Designing a minibinder for a pyridoxamine 5'-phosphate oxidase family protein

A histidine sits on one strand of the target site, near a row of serine, threonine and asparagine side chains, with valines and leucines close by. The target is a pyridoxamine 5'-phosphate oxidase family protein from Actinomycetes, possibly just one domain of it. All structures and binding effects here are model predictions, and experiments might show otherwise.

Target sequence: MQDSPGLLCLEPAECLRLLDTVRIGRIVYTDRALPAVLPVTFVVRGGDLMIRTGPERRLAAATDTVVAFEADEFDDAGRRGWSVTAVGRAIAVTDPAERAEISALPLPAWAPAAQSTYLRIEIELLNGHRIESIEAPETAPCTDGTGPAAEPS

Starting binder: MRLGVSREELRRGANRLERLFFRAARRLGMSDEEARRLFLMVMPFMYLGMAKALEEERRRRRR

Modelled complex:
Amino acid sequence: MQDSPGLLCLEPAECLRLLDTVRIGRIVYTDRALPAVLPVTFVVRGGDLMIRTGPERRLAAATDTVVAFEADEFDDAGRRGWSVTAVGRAIAVTDPAERAEISALPLPAWAPAAQSTYLRIEIELLNGHRIESIEAPETAPCTDGTGPAAEPS
Amino acid sequence: MRLGVSREELRRGANRLERLFFRAARRLGMSDEEARRLFLMVMPFMYLGMAKALEEERRRRRR
Repeated sequence: MQDSPGLLCLEPAECLRLLDTVRIGRIVYTDRALPAVLPVTFVVRGGDLMIRTGPERRLAAATDTVVAFEADEFDDAGRRGWSVTAVGRAIAVTDPAERAEISALPLPAWAPAAQSTYLRIEIELLNGHRIESIEAPETAPCTDGTGPAAEPS
Repeated sequence: MRLGVSREELRRGANRLERLFFRAARRLGMSDEEARRLFLMVMPFMYLGMAKALEEERRRRRR
């Protein structure tokens, strides 16, 4: 923690608040032992990440397995901003009623519903960091509470 | 836990990975700004790998 220059650890509630301010993130998963990254639209609901994206065959490898998810926002120079990472199990959403609920959420649609892939990520770890201005006061390093295992609820 | 590992284990692993990352960055002579940027770019992959490794360890110790 003392070795994390300029990064401020975020409380879980702040992580969830920040996730509410953006609608695009990245799902990070393993496809046949290789890392894969796919941009997705999302919203947090009920402690889970609700994800919709276009037709993407590669995302089948993320279903029913542990994945990571990341969303961020930085200024033009990349010197200030925040990043929130979640880890949890991704579950395909196949029930038509549940898919309709996700489609009604305030997220951008990149494809018609019939061509969209829907996932739910059950968050188990939620860590967030903020990059502060170089003139910010020194902060205490993160303890074991760097984005404690999130129970957004 | 839904992953077969506790949230506490995941948190401890994440903190350990962060410490190791910045120690390596310092040894390589990276500026603080470069290290922060790279950390945030690679952290999801590091967390994913850690979580998968812990889950596999728990399966092997079953019995």

The binder has 63 residues and two helices. Each mutant is compared with the parent, meaning the best design so far.

Is it true that E to K at position 55, in helix 2, would leave binding unaffected?

Result: Yes, predicted binding is essentially unaffected. The glutamate only grazes the target's V66, and the lysine brings a positive charge near the target's R89. Like charges repel, but this position is probably peripheral enough to tolerate it. The parent stays.

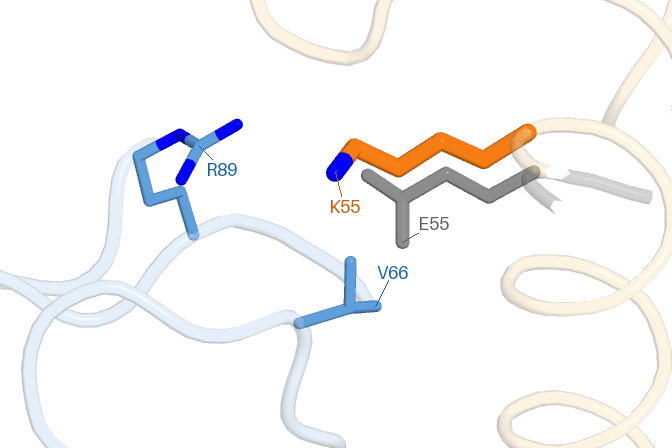
E to K at position 55 beside target V66 and R89, with the old side chain gray, the new one orange and target residues blue. Throughout, dashed lines are the polar contacts of just the one model drawn; a bond that most other predictions lack is treated as absent in the text.

What is the binding outcome of K to E at position 52, in helix 2?

Result: No meaningful shift is predicted. The lysine rests against target T30 and V66 and hydrogen bonds to T65. The glutamate keeps V66 and bonds to T30 instead, which looks like an even trade. The swap is not kept.

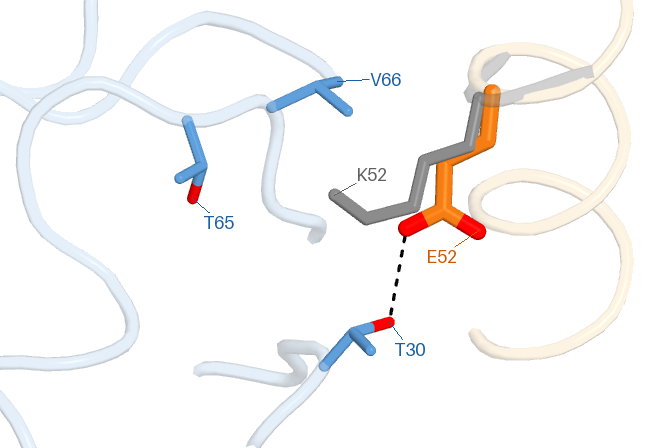
K to E at position 52, with target T30, T65 and V66.

Suppose R to Q at position 11, in helix 1, and R to A at position 36, in helix 2, are introduced together. What happens to binding?

Result: It is predicted to improve. The binder's Q11 leaves the arginine's partner, target D144, to lie against L125 and hydrogen bond to N127. Its A36 touches only target L7, giving up the arginine's contacts with P5, G6 and I131. Shorter, uncharged side chains may let the helices settle more comfortably, but neither swap can be credited alone. This mutant becomes the parent.

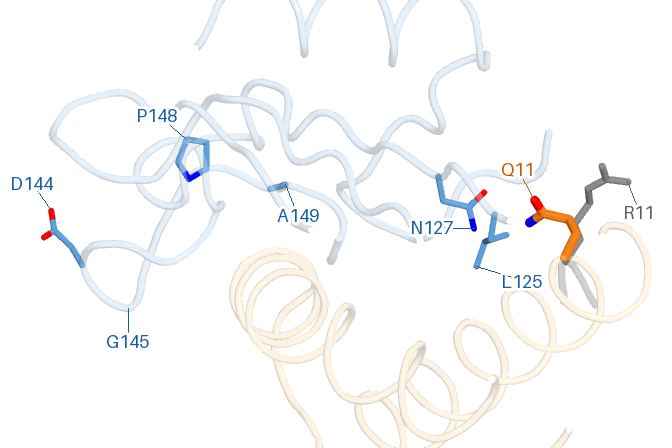
R to Q at position 11, with target residues including L125, N127 and D144.

Is there any binding penalty from L to F at position 3, in the opening loop, with L to I at position 48, in helix 2?

Result: Yes, a penalty is predicted. The binder's F3 keeps target V66 and E124 but loses G88 and R89. Its I48 keeps target V28, Y29 and V67 but loses V66. Both replacements are hydrophobic, so shape is the likely problem, though the blame cannot be divided. Both leucines stay.

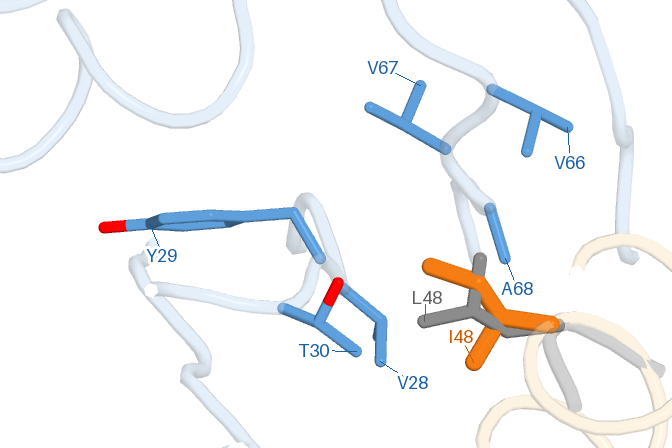
L to I at position 48, with target V28, Y29, V66 and V67.

Does L to V at position 3, with L to F at position 10 in helix 1, compromise binding?

Result: Yes, predicted binding is severely compromised. In the parent, the binder's L3 lies against target V66, G88, R89 and E124, and its L10 against E124 and L125. The mutant has no reliable modelled placement, so there are no new contacts to read. Shrinking one residue while enlarging another may spoil their shared fit around E124. Neither swap is kept.

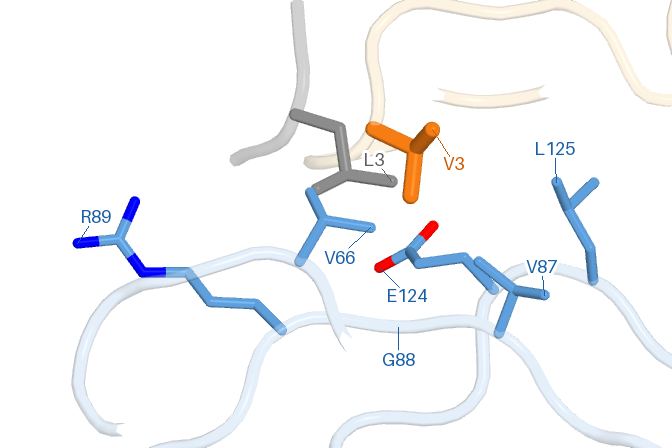
L to V at position 3, with target residues including V66, R89 and E124.

Is it true that M to K at position 43, in helix 2, would leave binding unaffected?

Result: No, predicted binding rises. The methionine simply leans on the target's histidine, H129. The lysine keeps that contact and adds a hydrogen bond to it. A long chain with a polar tip plausibly suits this polar stretch better than methionine does, even though the binder's Q11 loses its bond to target N127. This mutant is the new parent.

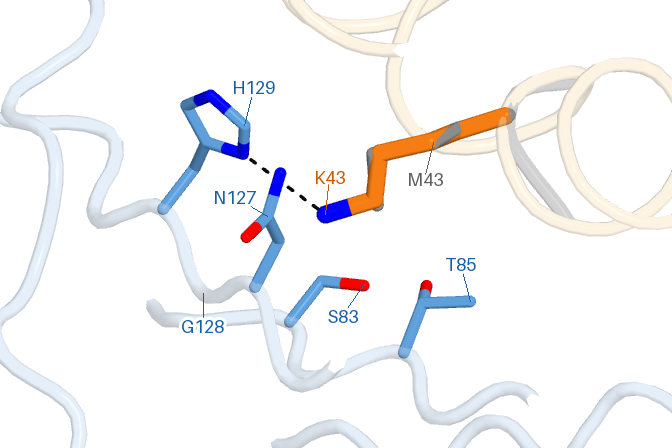
M to K at position 43, with target S83, T85, N127 and H129.

What is the binding outcome of L to Y at position 40, in helix 2?

Result: A large predicted reduction. Leucine and tyrosine both touch target L7, F74, S83, H129 and I131, so the contacts alone do not explain it. The larger ring may crowd this mostly hydrophobic pocket, or its hydroxyl may be buried without a partner. Leucine stays.

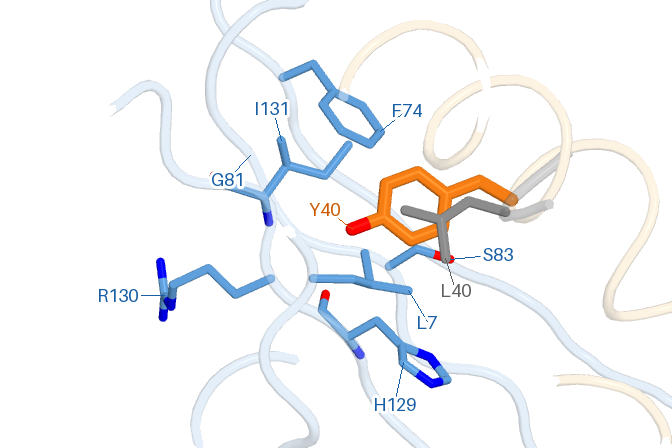
L to Y at position 40, with target L7, F74, S83, H129 and I131.

Suppose D to R at position 32, in helix 2, is introduced. What happens to binding?

Result: Little change is expected. The aspartate touches target P5, while the arginine finds no lasting partner. Nearby contacts with the target's N-terminal loop also loosen while others form elsewhere, so the changes may offset one another. The parent stays.

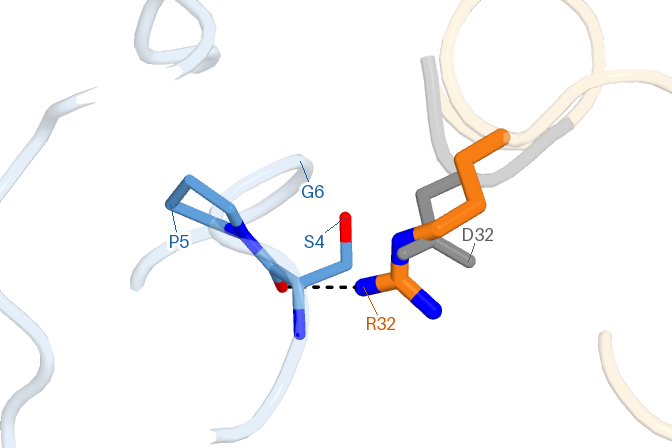
D to R at position 32, with target S4, P5 and G6.

Is there any binding penalty from K to E at position 52, now made in the parent carrying Q11, A36 and K43?

Result: None; a large bonus is predicted. In this parent the lysine touches target T30 and V66 but has no hydrogen bond, so the glutamate's bond to T30 is now a gain instead of a trade. The binder's Q11 also regains its bond to target N127, and its A14 and F39 meet target L125 and H129. These changes may explain why the same swap fares differently in a different background. This mutant becomes the parent.

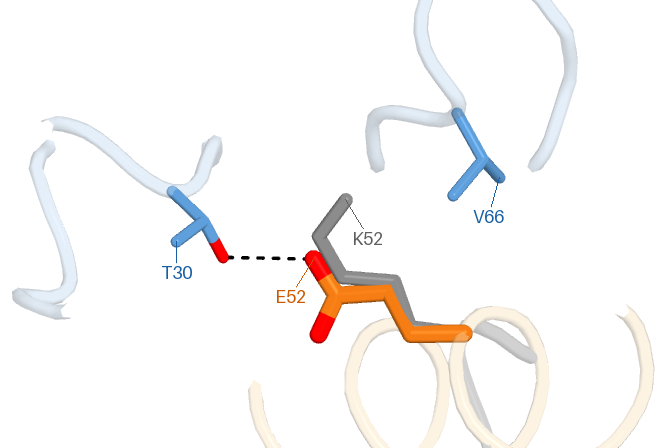
K to E at position 52, with target T30 and V66.

Does M to S at position 1, at the tip of the opening loop, compromise binding?

Result: No, predicted binding is intact, with no real gain. The methionine hardly reaches target R89 and E122. The serine touches target E124, and the binder's R2 gains a salt bridge to E122. Contacts at a loose chain end probably count for little. The parent stays.

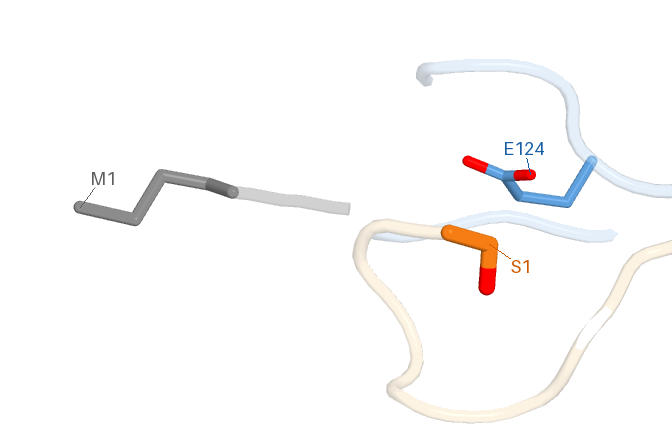
M to S at position 1 beside target E124, with the old binder overlaid on the new pose.

Is it true that L to A at position 48 would leave binding unaffected?

Result: No, predicted binding drops sharply. The leucine spans target V28, Y29, V66 and V67, whereas alanine reaches only V28. The binder's A51 picks up V66, but that apparently cannot replace the hydrophobic surface the leucine buries. The swap is dropped.

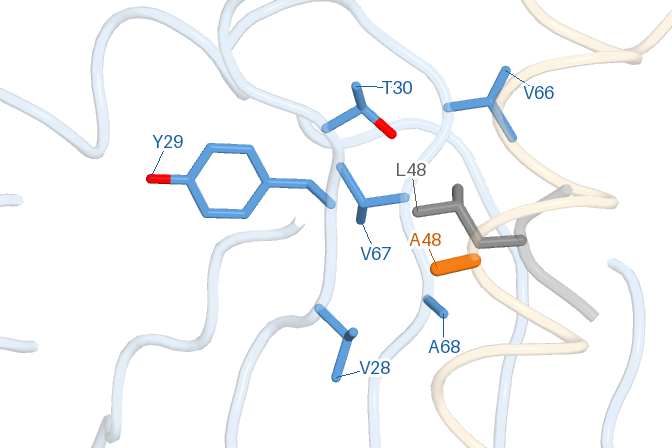
L to A at position 48, with target V28, Y29, V66 and V67.

What is the binding outcome of N to Q at position 15 with R to E at position 19, both in helix 1?

Result: A predicted reduction. Either amide at position 15 touches the target's M1, and neither residue at 19 holds a steady contact. The losses appear further back along the helix, where the binder's Q11 and A14 leave target L125 and Q11 loses its bond to N127. The helix may shift, though which swap is responsible is unclear. The parent stays.

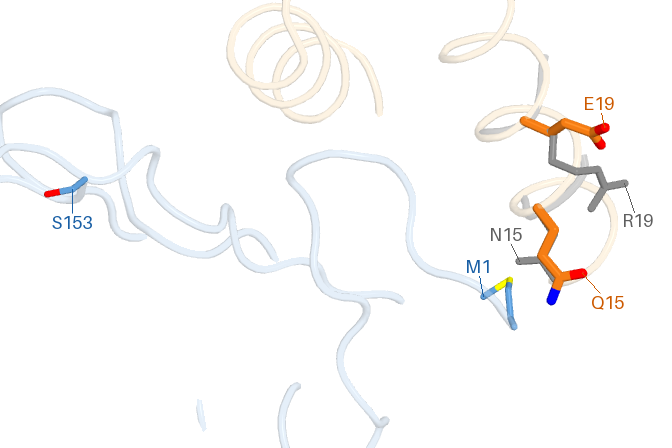
N to Q at position 15 and R to E at position 19, with target M1 and S153.

Suppose R to K at position 2, in the opening loop, and L to Y at position 10 are introduced. What happens to binding?

Result: Probably little change, by prediction. The binder's K2 loses the arginine's salt bridge to target E124, while its Y10 covers E124 and L125 as the leucine does. A ring can apparently fit at position 10. That casts suspicion on the valine in the earlier mutant with V3 and F10, although no mutant isolates it. Neither swap is kept.

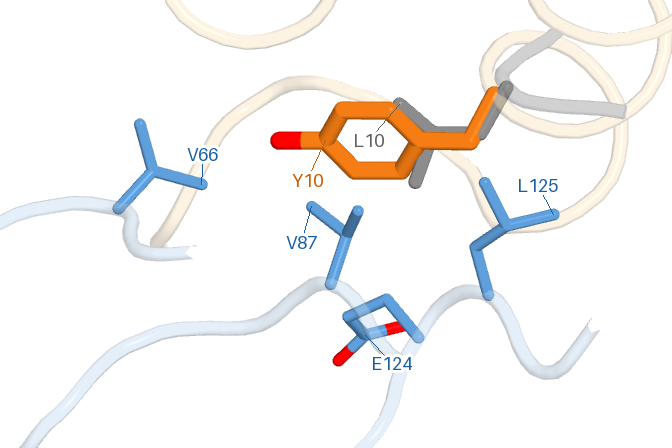
L to Y at position 10, with target V66, V87, E124 and L125.

Is there any binding penalty from M to Q at position 1 with K to A at position 43?

Result: None is predicted, and no bonus either. In this parent the binder's K43 hydrogen bonds to target T85, H129 and the backbone of S83, and alanine loses all of that. The binder's Q1, unlike the methionine, settles against target R89 with a backbone hydrogen bond. Either that compensates, or the lysine's bonds matter less than they seem to and its earlier benefit comes partly from removing methionine. The parent stays.

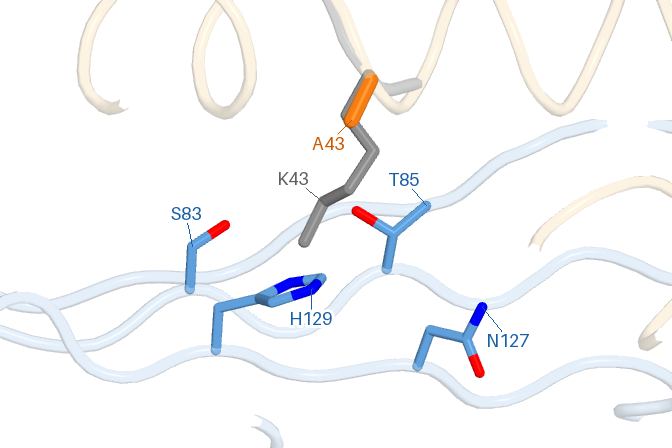
K to A at position 43, with target S83, T85, N127 and H129.

Does R to P at position 23, in helix 1, with E to Y at position 52 compromise binding?

Result: Yes, predicted binding is compromised. Position 23 has no lasting target contact before or after, but proline tends to disrupt a helix. The binder's Y52 lies against target T30 and V66, exchanging the glutamate's hydrogen bond to T30 for one to the V66 backbone. Either swap could be the cause, and both are dropped.

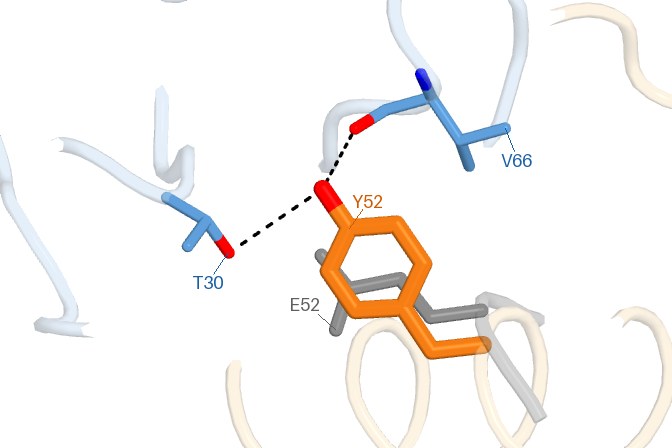
E to Y at position 52, with target T30 and V66.

Is it true that F to Y at position 45, in helix 2, would leave binding unaffected?

Result: No, predicted binding drops. The phenylalanine rests on target V28, P35 and V37, and the tyrosine loses P35. The binder's R7 also loses its bonds to target I123 and E124. The added hydroxyl probably suits this nonpolar patch poorly and may nudge the whole binder. Phenylalanine stays.

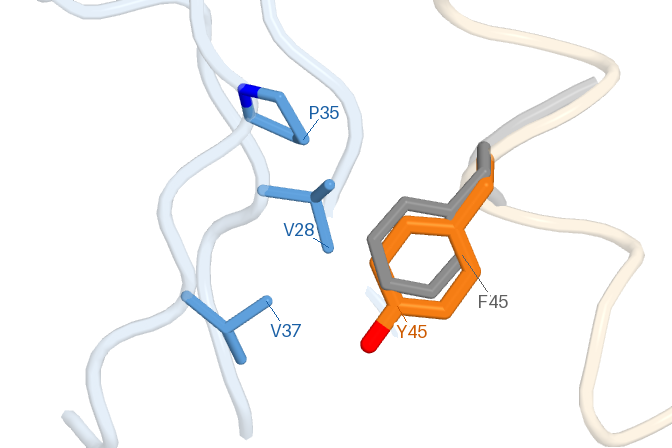
F to Y at position 45, with target V28, P35 and V37.

What is the binding outcome of R to Q at position 63, the binder's C-terminal residue?

Result: No meaningful shift is predicted. Neither side chain makes a steady contact with the target, which probably explains why the lost charge goes unnoticed. The parent stays.

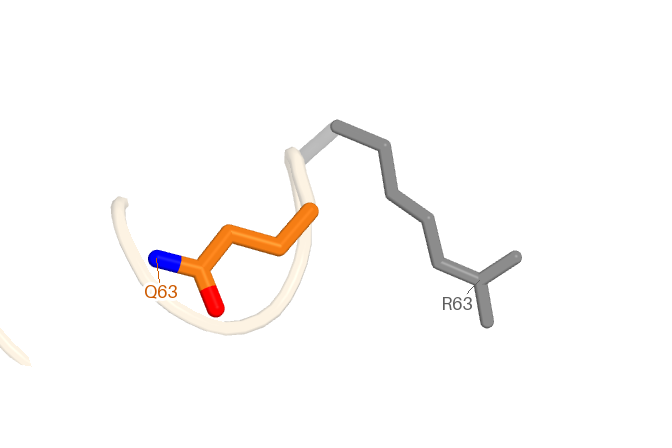
R to Q at position 63, with no target residue near enough to draw.

Suppose L to T at position 48 is introduced. What happens to binding?

Result: It is predicted to weaken greatly. The threonine hydrogen bonds to the backbone of target V28 and A68 but gives up the leucine's packing against V28, Y29, V66 and V67. Together with the alanine and isoleucine mutants, this suggests that the spot needs leucine's reach and that polar bonds are no substitute. The swap is dropped.

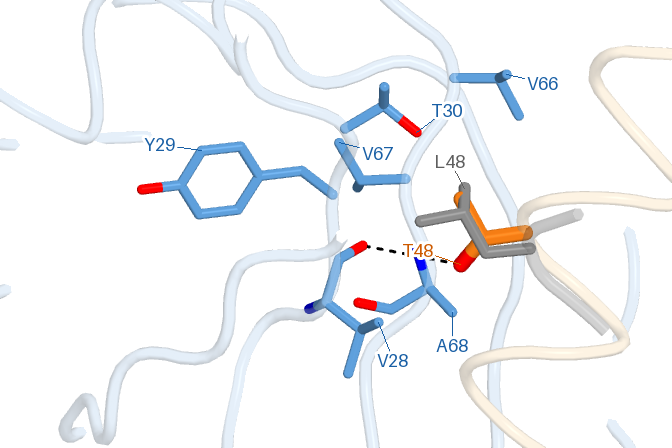
L to T at position 48, with target residues including V28, V66 and A68.

The best design overall carries R to Q at position 11, R to A at position 36, M to K at position 43 and K to E at position 52. It is predicted to bind far better than the starting binder, and its interface is modelled with confidence.

Final binder: MRLGVSREELQRGANRLERLFFRAARRLGMSDEEAARLFLMVKPFMYLGMAEALEEERRRRRR

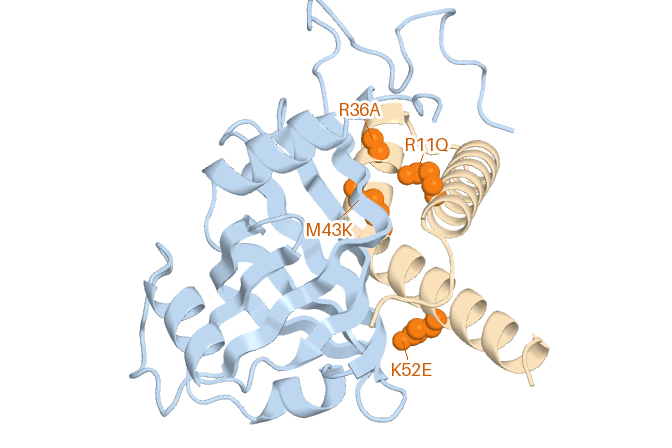
The whole final complex, with the target pale blue, the binder pale orange and the side chains that differ from the start as orange spheres.

What does this target want from a binder? The predictions favor closely fitting hydrophobic side chains on helix 2: leucine at 40 against target L7, F74 and I131, phenylalanine at 45 on target V28, P35 and V37, and leucine at 48 among target V28, Y29, V66 and V67. They also favor keeping leucine at 3, though it is only tested alongside other swaps.

Around that core, the predictions favor glutamate at 52 bonding to target T30, a benefit seen only once the other swaps are in place, and the pairing of glutamine at 11 with alanine at 36. Lysine is preferred to methionine at 43, beside target H129, but may not be essential. Positions 1, 32, 55 and 63 tolerate the swaps tried. The modelled changes to avoid are tyrosine at 40 or 45, a small or polar residue at 48, and, less certainly, proline within helix 1.